# Side-chain swaps in a minibinder against Halostagnicola transcription initiation factor IIE alpha

The target was the alpha subunit of transcription initiation factor IIE from Halostagnicola, possibly a single domain of it.

Target sequence: MSTASHDRAVPEQAFSGVSELESSKAKLVYLALLVTEEATTTELQRMLDLPKLTLLPILTSLVHQDLAQCTEDGYACQ

Starting minibinder: MSKRRKRRKQTTKEKIRIIMKLAQDVKRSIRRARRRGRDDEDVRYIMRKAIELFHLFERKFAAKKFSDGEEREFDREFDREDD

Predicted structure:
Amino acid sequence: MSTASHDRAVPEQAFSGVSELESSKAKLVYLALLVTEEATTTELQRMLDLPKLTLLPILTSLVHQDLAQCTEDGYACQ
Amino acid sequence: MSKRRKRRKQTTKEKIRIIMKLAQDVKRSIRRARRRGRDDEDVRYIMRKAIELFHLFERKFAAKKFSDGEEREFDREFDREDD
Repeated sequence: MSTASHDRAVPEQAFSGVSELESSKAKLVYLALLVTEEATTTELQRMLDLPKLTLLPILTSLVHQDLAQCTEDGYACQ
Repeated sequence: MSKRRKRRKQTTKEKIRIIMKLAQDVKRSIRRARRRGRDDEDVRYIMRKAIELFHLFERKFAAKKFSDGEEREFDREFDREDD
């Protein structure tokens, strides 16, 4: 049990505004892009077993955070 | 401008570090959820996919493997969660 300071930590960008499990799904999508380096949306759906309604908002969020970028055929990690 | 983001193309070594850190983040989130009594399909799904992606990462980068200790610890903590 580390007793880290209770003082205000540095401002941190967090996925904690959503549930932990939704944040973990976003991390899984990013992990998948890091491993494949570039993948189509269909490849990501098949690999992760996620519907487009779940996957596309995550990919958009990753692009907005500069962790991913759109490519002609899908998405790539930055 | 100092040490903000320099999100150019990442080298293979940097990518490996990010993958390991990200996998650890997912692992911690799973552990927290399970400590709160959640062990439903979403938790098992996330755990299974994290393990699958980590193994895929290992195979893709096998020629230049990251630290062996971190790999074993990652699998051990997921697989040895209390039954």

All structures and binding outcomes here came from computation rather than experiment.

## The surface around the target's Leu28

Step 1. Taken on its own, V26I appeared to favor predicted binding. In the binder's helix 1, Val26 had packed against the target's Lys27, and isoleucine kept that contact while also reaching Leu28. The added carbon probably extended the nonpolar packing. This variant became the parent, the best design so far and the basis for further swaps.

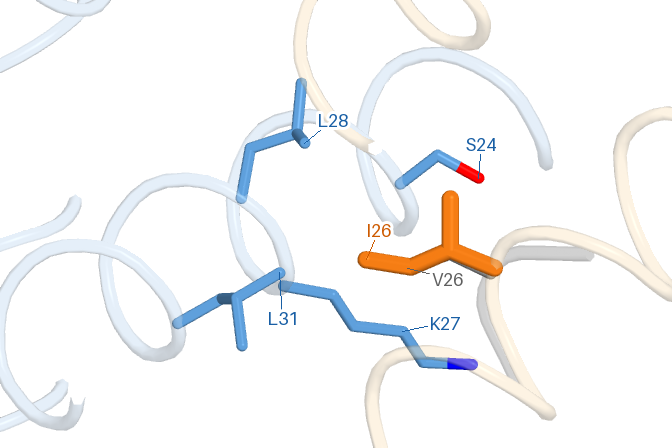
Close-up of V26I with the target's Ser24, Lys27, Leu28 and Leu31 in blue, the old side chain in gray and the new one in orange. Throughout, dashed lines are the polar contacts of just the one model drawn; a bond that most other predictions lack is treated as absent in the text.

Step 2. For modelled binding, K49F was very harmful and was dropped. Lys49, in the binder's helix 2, had packed against the target's Leu28, Leu48 and Asp49 and hydrogen-bonded to the backbone of Met47. Phenylalanine touched all four but could not donate the bond, and it removed a positive charge beside the target's aspartate.

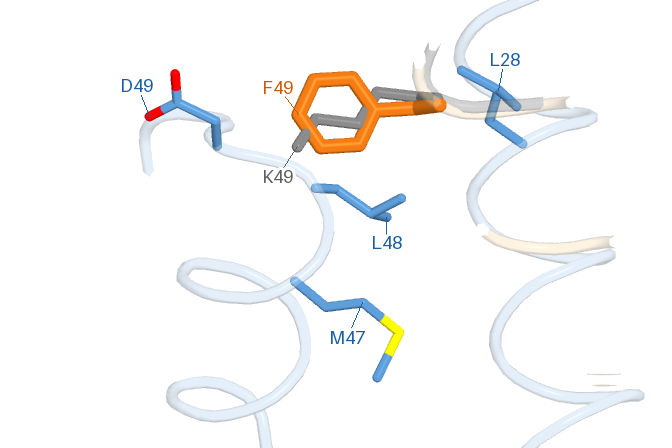
K49F with the target's Leu28, Met47, Leu48 and Asp49.

Step 3. K49R/E52K was evaluated, and the prediction was strongly unfavorable. The binder's Arg49 kept the bond to the target's Met47 but lost contact with Asp49, while the binder's Leu56 left the target's Val35. Binder position 52 had no steady contact before or after. Charge and hydrogen bonding at 49 were apparently not enough, although either swap could have caused the decline. Neither was kept.

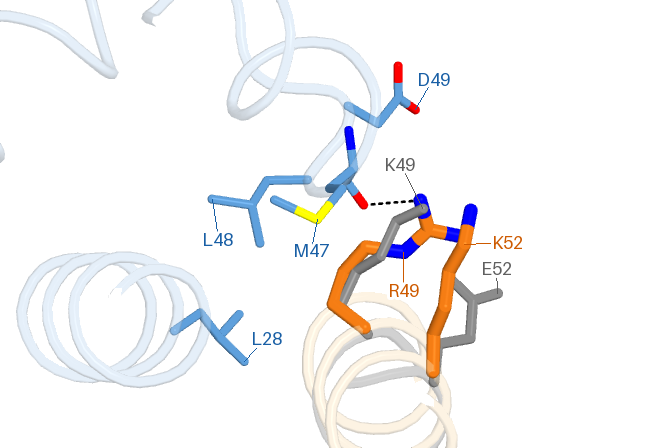
K49R/E52K with the target's Leu28, Met47, Leu48 and Asp49.

Step 4. The Y45F/L56Y variant seemed, in the model, to bind far less strongly than the parent and was set aside. Losing the hydroxyl at binder position 45 removed a hydrogen bond to the backbone of the target's Leu48, and the ring no longer touched Leu28. The binder's Ile46 also lost the target's Leu21 and Leu28, while Tyr56 met Val35 as leucine had. The missing bond was a plausible cause, but it was not tested separately.

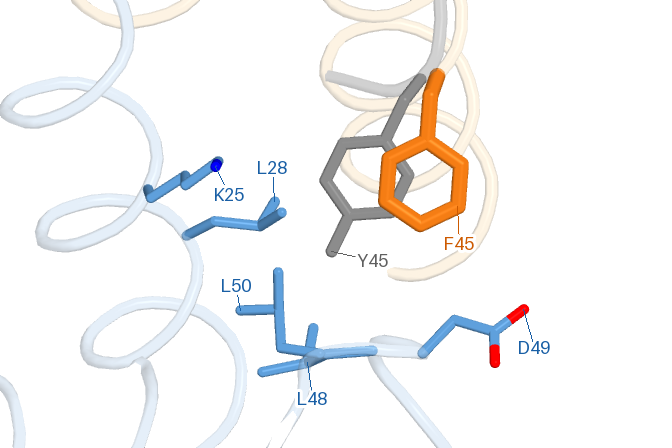
Y45F with the target's Lys25, Leu28, Leu48, Asp49 and Leu50.

## Along the binder's helix 1

Step 5. L22F made predicted binding weaker and was not retained. Phenylalanine preserved the leucine's contacts with the target's Lys27, Tyr30 and Leu31 and added Pro11 and Phe15. The binder's Asp25 also formed a salt bridge to the target's Lys27, but the binder's Leu53 lost the target's Leu31. The ring may have gained peripheral contacts at the expense of central packing.

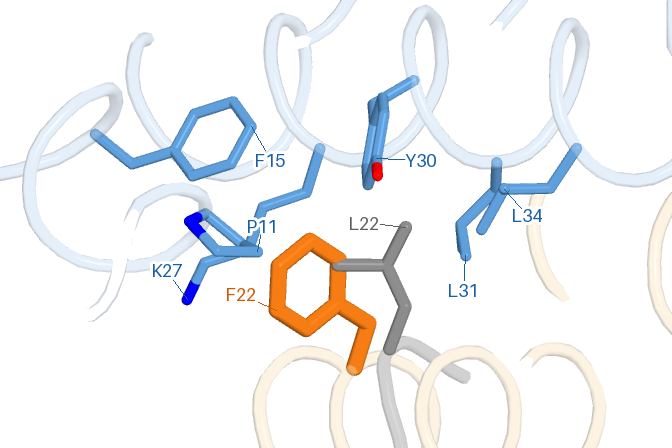
L22F with the target's Pro11, Phe15, Lys27, Tyr30, Leu31 and Leu34.

Step 6. Taken together, I19M/E52F appeared to disfavor computed binding, so the parent stood. The binder's Met19 added the target's Val35 to the isoleucine's contacts with Leu31 and Leu34. The binder's Phe52 only grazed the target's Met47, where glutamate had made no steady contact. These small gains did not explain the decline.

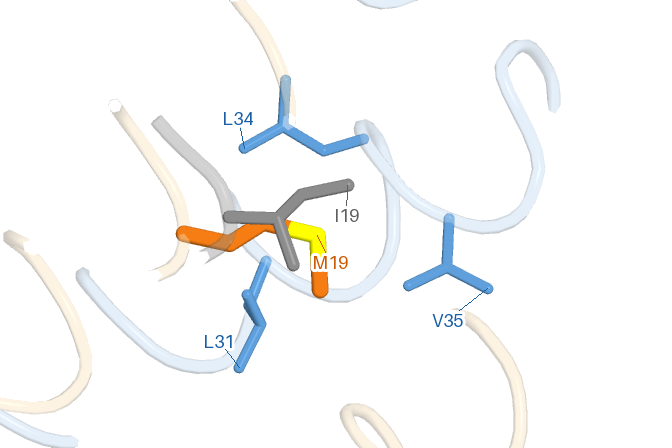
I19M with the target's Leu31, Leu34 and Val35.

Step 7. For predicted binding, R36N was inconsequential and was not adopted. The binder's Arg36 had only brushed the target's Glu20, and the shorter asparagine had no steady partner, while the binder's Ser29 gained a hydrogen bond to that glutamate. The arginine seemed to contribute little in this parent.

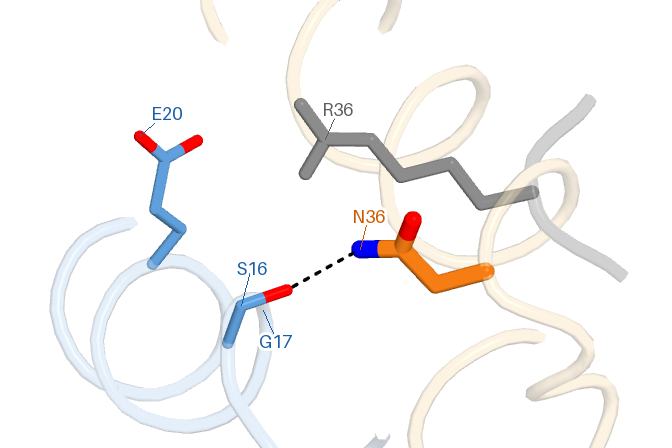
R36N with the target's Ser16, Gly17 and Glu20.

Step 8. L22Y was evaluated, and the computed call was unfavorable, leaving leucine in place. Tyrosine touched the same target residues, Lys27, Tyr30 and Leu31. The binder's Asp25 again bridged to the target's Lys27, and its Ile26 reached the target's Ser24. No lost contact explained the result, but together with L22F it suggested that an aromatic ring was too bulky here.

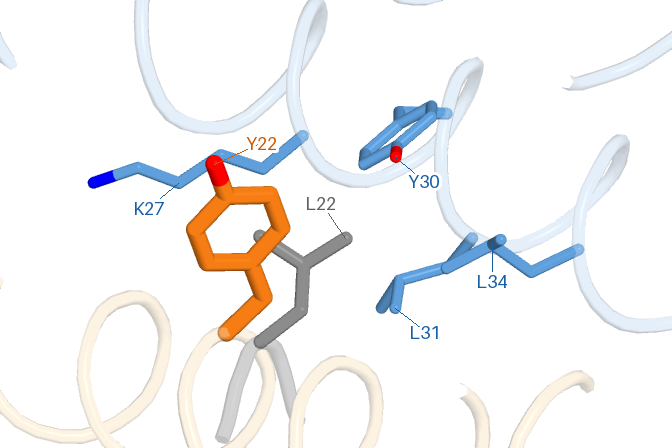
L22Y with the target's Lys27, Tyr30, Leu31 and Leu34.

## Along the binder's helix 2

Step 9. The I46L/A50M variant was expected to bind about as strongly as the parent and was not carried forward. The binder's Leu46 kept the target's Leu21 and Ser24 but gave up Lys25 and Leu28. The binder's Met50 packed against that same Leu28, which alanine had hardly reached, and its Ala33 met the target's Leu21. The gains and losses may have cancelled.

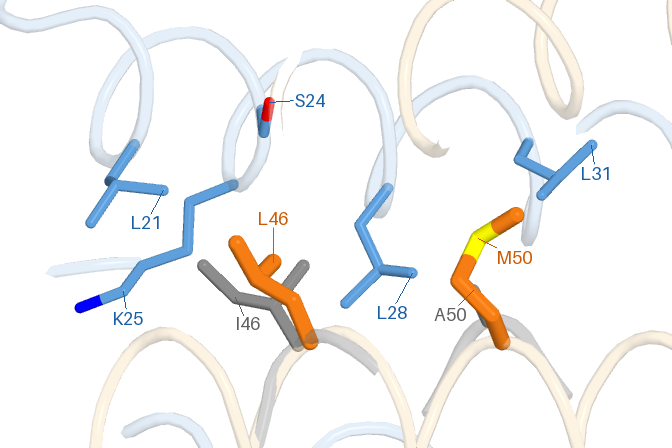
I46L/A50M with the target's Leu21, Ser24, Lys25, Leu28 and Leu31.

Step 10. I46S/F57A weakened modelled binding and was discarded. The binder's small, polar Ser46 made only glancing contact with the target's Leu21, Ser24 and Leu28 and none with Lys25. The binder's Ala57 still touched the target's Val35, though with a much smaller side chain. Reduced nonpolar packing at either site could have accounted for the result.

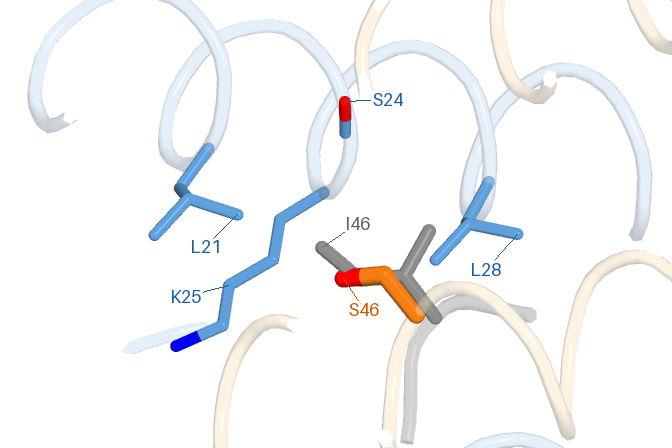
I46S with the target's Leu21, Ser24, Lys25 and Leu28.

Step 11. On its own, K60F appeared to disfavor predicted binding severely and was dropped. The binder's Lys60 had rested lightly against the target's Val35 and Thr36, and in the starting design it had hydrogen-bonded to the Val35 backbone. The variant could not be placed reliably on the target, so its contacts were unknown. This edge may need a flexible hydrogen-bond donor.

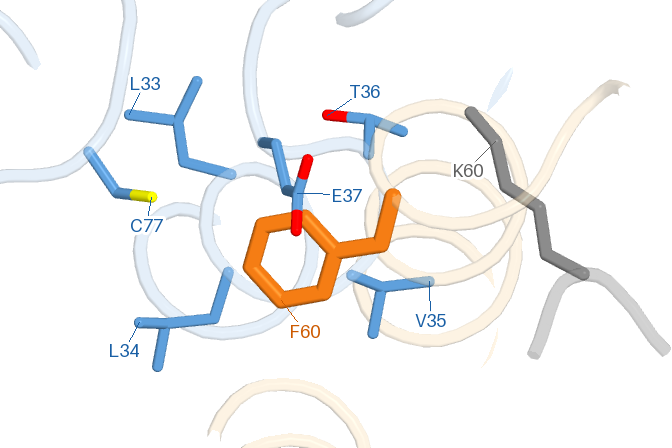
K60F laid onto the parent's pose, with the target's Leu33, Leu34, Val35, Thr36, Glu37 and Cys77.

Step 12. For computed binding, V43F was highly detrimental, and valine stayed. Phenylalanine retained the contact with the target's Leu21 and added Glu20, but the binder's Tyr45 lost its packing against the target's Leu48. The larger side chain may have shifted this end of helix 2.

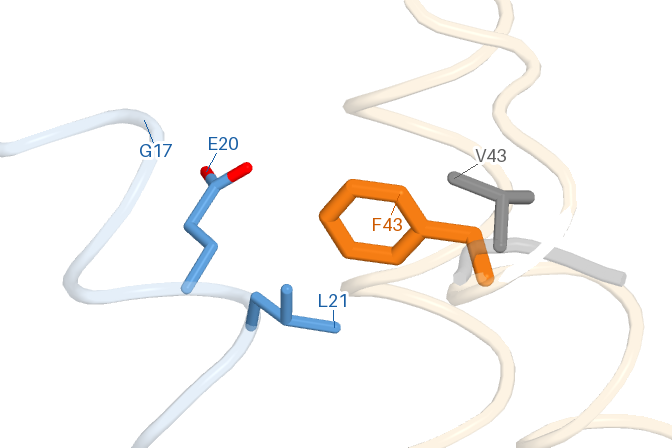
V43F with the target's Gly17, Glu20 and Leu21.

Step 13. L53Y was assessed, and the prediction was very unfavorable, so the parent was unchanged. The binder's Leu53 had sat against the target's Leu28, Leu31 and Ala32. With tyrosine, no dependable binding arrangement emerged. A larger ring with a polar hydroxyl probably fitted this nonpolar patch poorly.

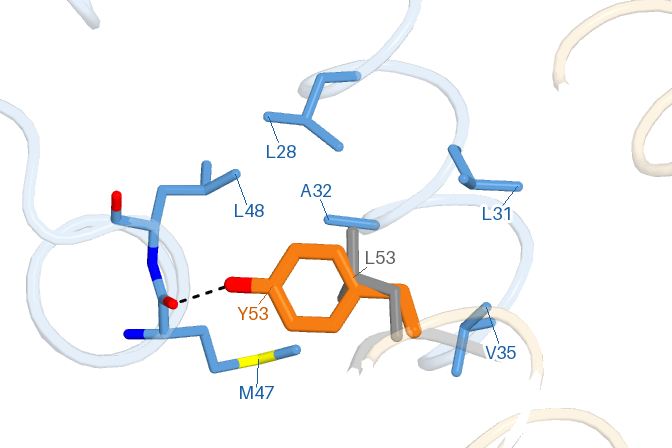
L53Y with the target's Leu28, Leu31, Ala32, Val35, Met47 and Leu48.

## The binder's two helices and their connecting loop

Step 14. The L22V/A33L variant seemed, by prediction, to bind more strongly than the parent and replaced it. The binder's Val22 kept the target's Tyr30 and Leu31 and exchanged Lys27 for Leu34. The binder's Leu33 packed against the target's Glu20 and Leu21, where alanine had made no steady contact, and its Ser29 hydrogen-bonded to the same glutamate. Both a compact residue at 22 and added reach at 33 could have helped, but their effects were not separated.

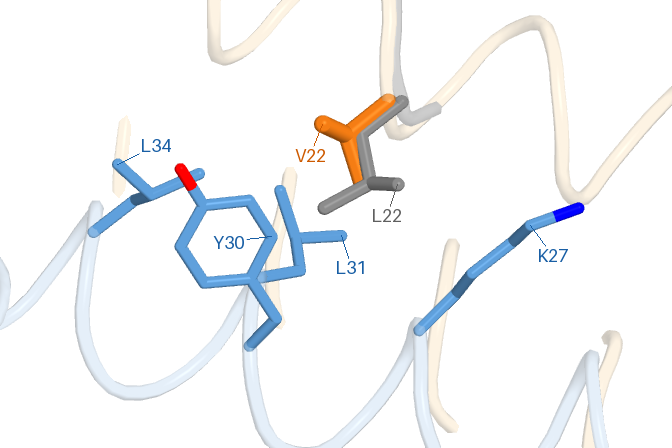
L22V with the target's Lys27, Tyr30, Leu31 and Leu34.

Step 15. K60R made predicted binding no different, and lysine was retained. In this parent, the binder's Lys60 hydrogen-bonded to the backbones of the target's Val35 and Thr36. Arginine kept the Val35 bond and packed against that residue but lost the Thr36 bond. Set beside K60F, this suggested that either long, basic donor could serve.

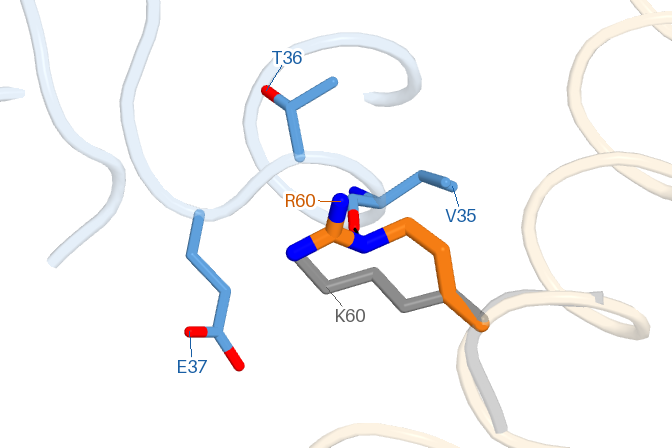
K60R with the target's Val35, Thr36 and Glu37.

Step 16. Taken as a pair, R38A/D39P appeared to favor modelled binding and was kept. In the binder's loop, Arg38 had only skimmed the target's Leu21, and neither new residue made steady contact. The binder's Ser29 gained a hydrogen bond to the target's Lys27 while losing its packing on Glu20, and the binder's Arg32 came near the like-charged Lys27. Any benefit was probably indirect, perhaps through proline stiffening the loop.

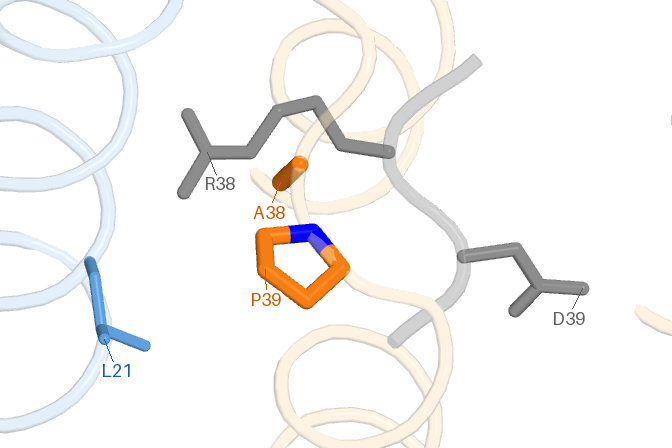
R38A/D39P with the target's Leu21.

## The resulting interface

The best design carried L22V/V26I/A33L/R38A/D39P. It was predicted to bind far better than the start, with a confidently modelled interface.

Final minibinder: MSKRRKRRKQTTKEKIRIIMKVAQDIKRSIRRLRRRGAPDEDVRYIMRKAIELFHLFERKFAAKKFSDGEEREFDREFDREDD

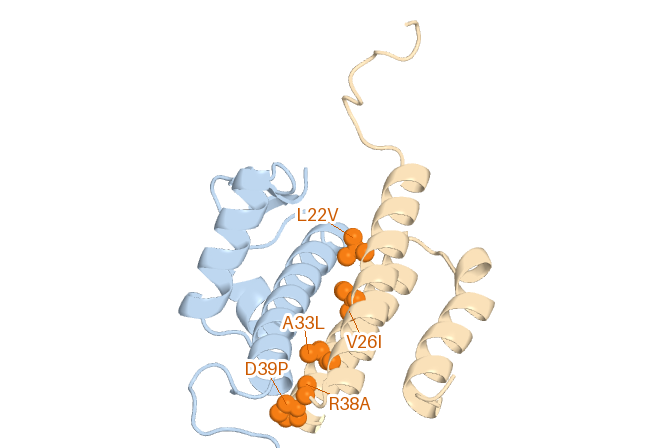
The whole final complex, with the target in pale blue, the binder in pale orange and the side chains that differ from the start as orange spheres.

The predictions favored medium-sized aliphatic side chains over the target's nonpolar stripe of Leu21, Leu28, Leu31, Leu34 and Val35. The binder supplied these through Ile19, Val22, Ile26, Leu33, Ile46 and Leu53, with Leu56 and the aromatic Phe57 covering the target's Val35. Only the isoleucine at 26 was shown to help in isolation.

At the edges, the models favored donors to the target's backbone: binder Tyr45 to Leu48, binder Lys49 to Met47, and lysine or arginine at binder position 60 to Val35. The final model also held salt bridges from the binder's Lys49 to the target's Asp49 and from the binder's Arg32 and Arg36 to the target's Glu20, although Arg36 had been dispensable in an earlier parent.

The predictions argued against aromatic rings at binder positions 22, 43, 49, 53 and 60, even where they added contacts. Evidence from paired swaps also discouraged removing the Tyr45 hydroxyl, replacing Lys49 with arginine, or shrinking positions 46 and 57 together.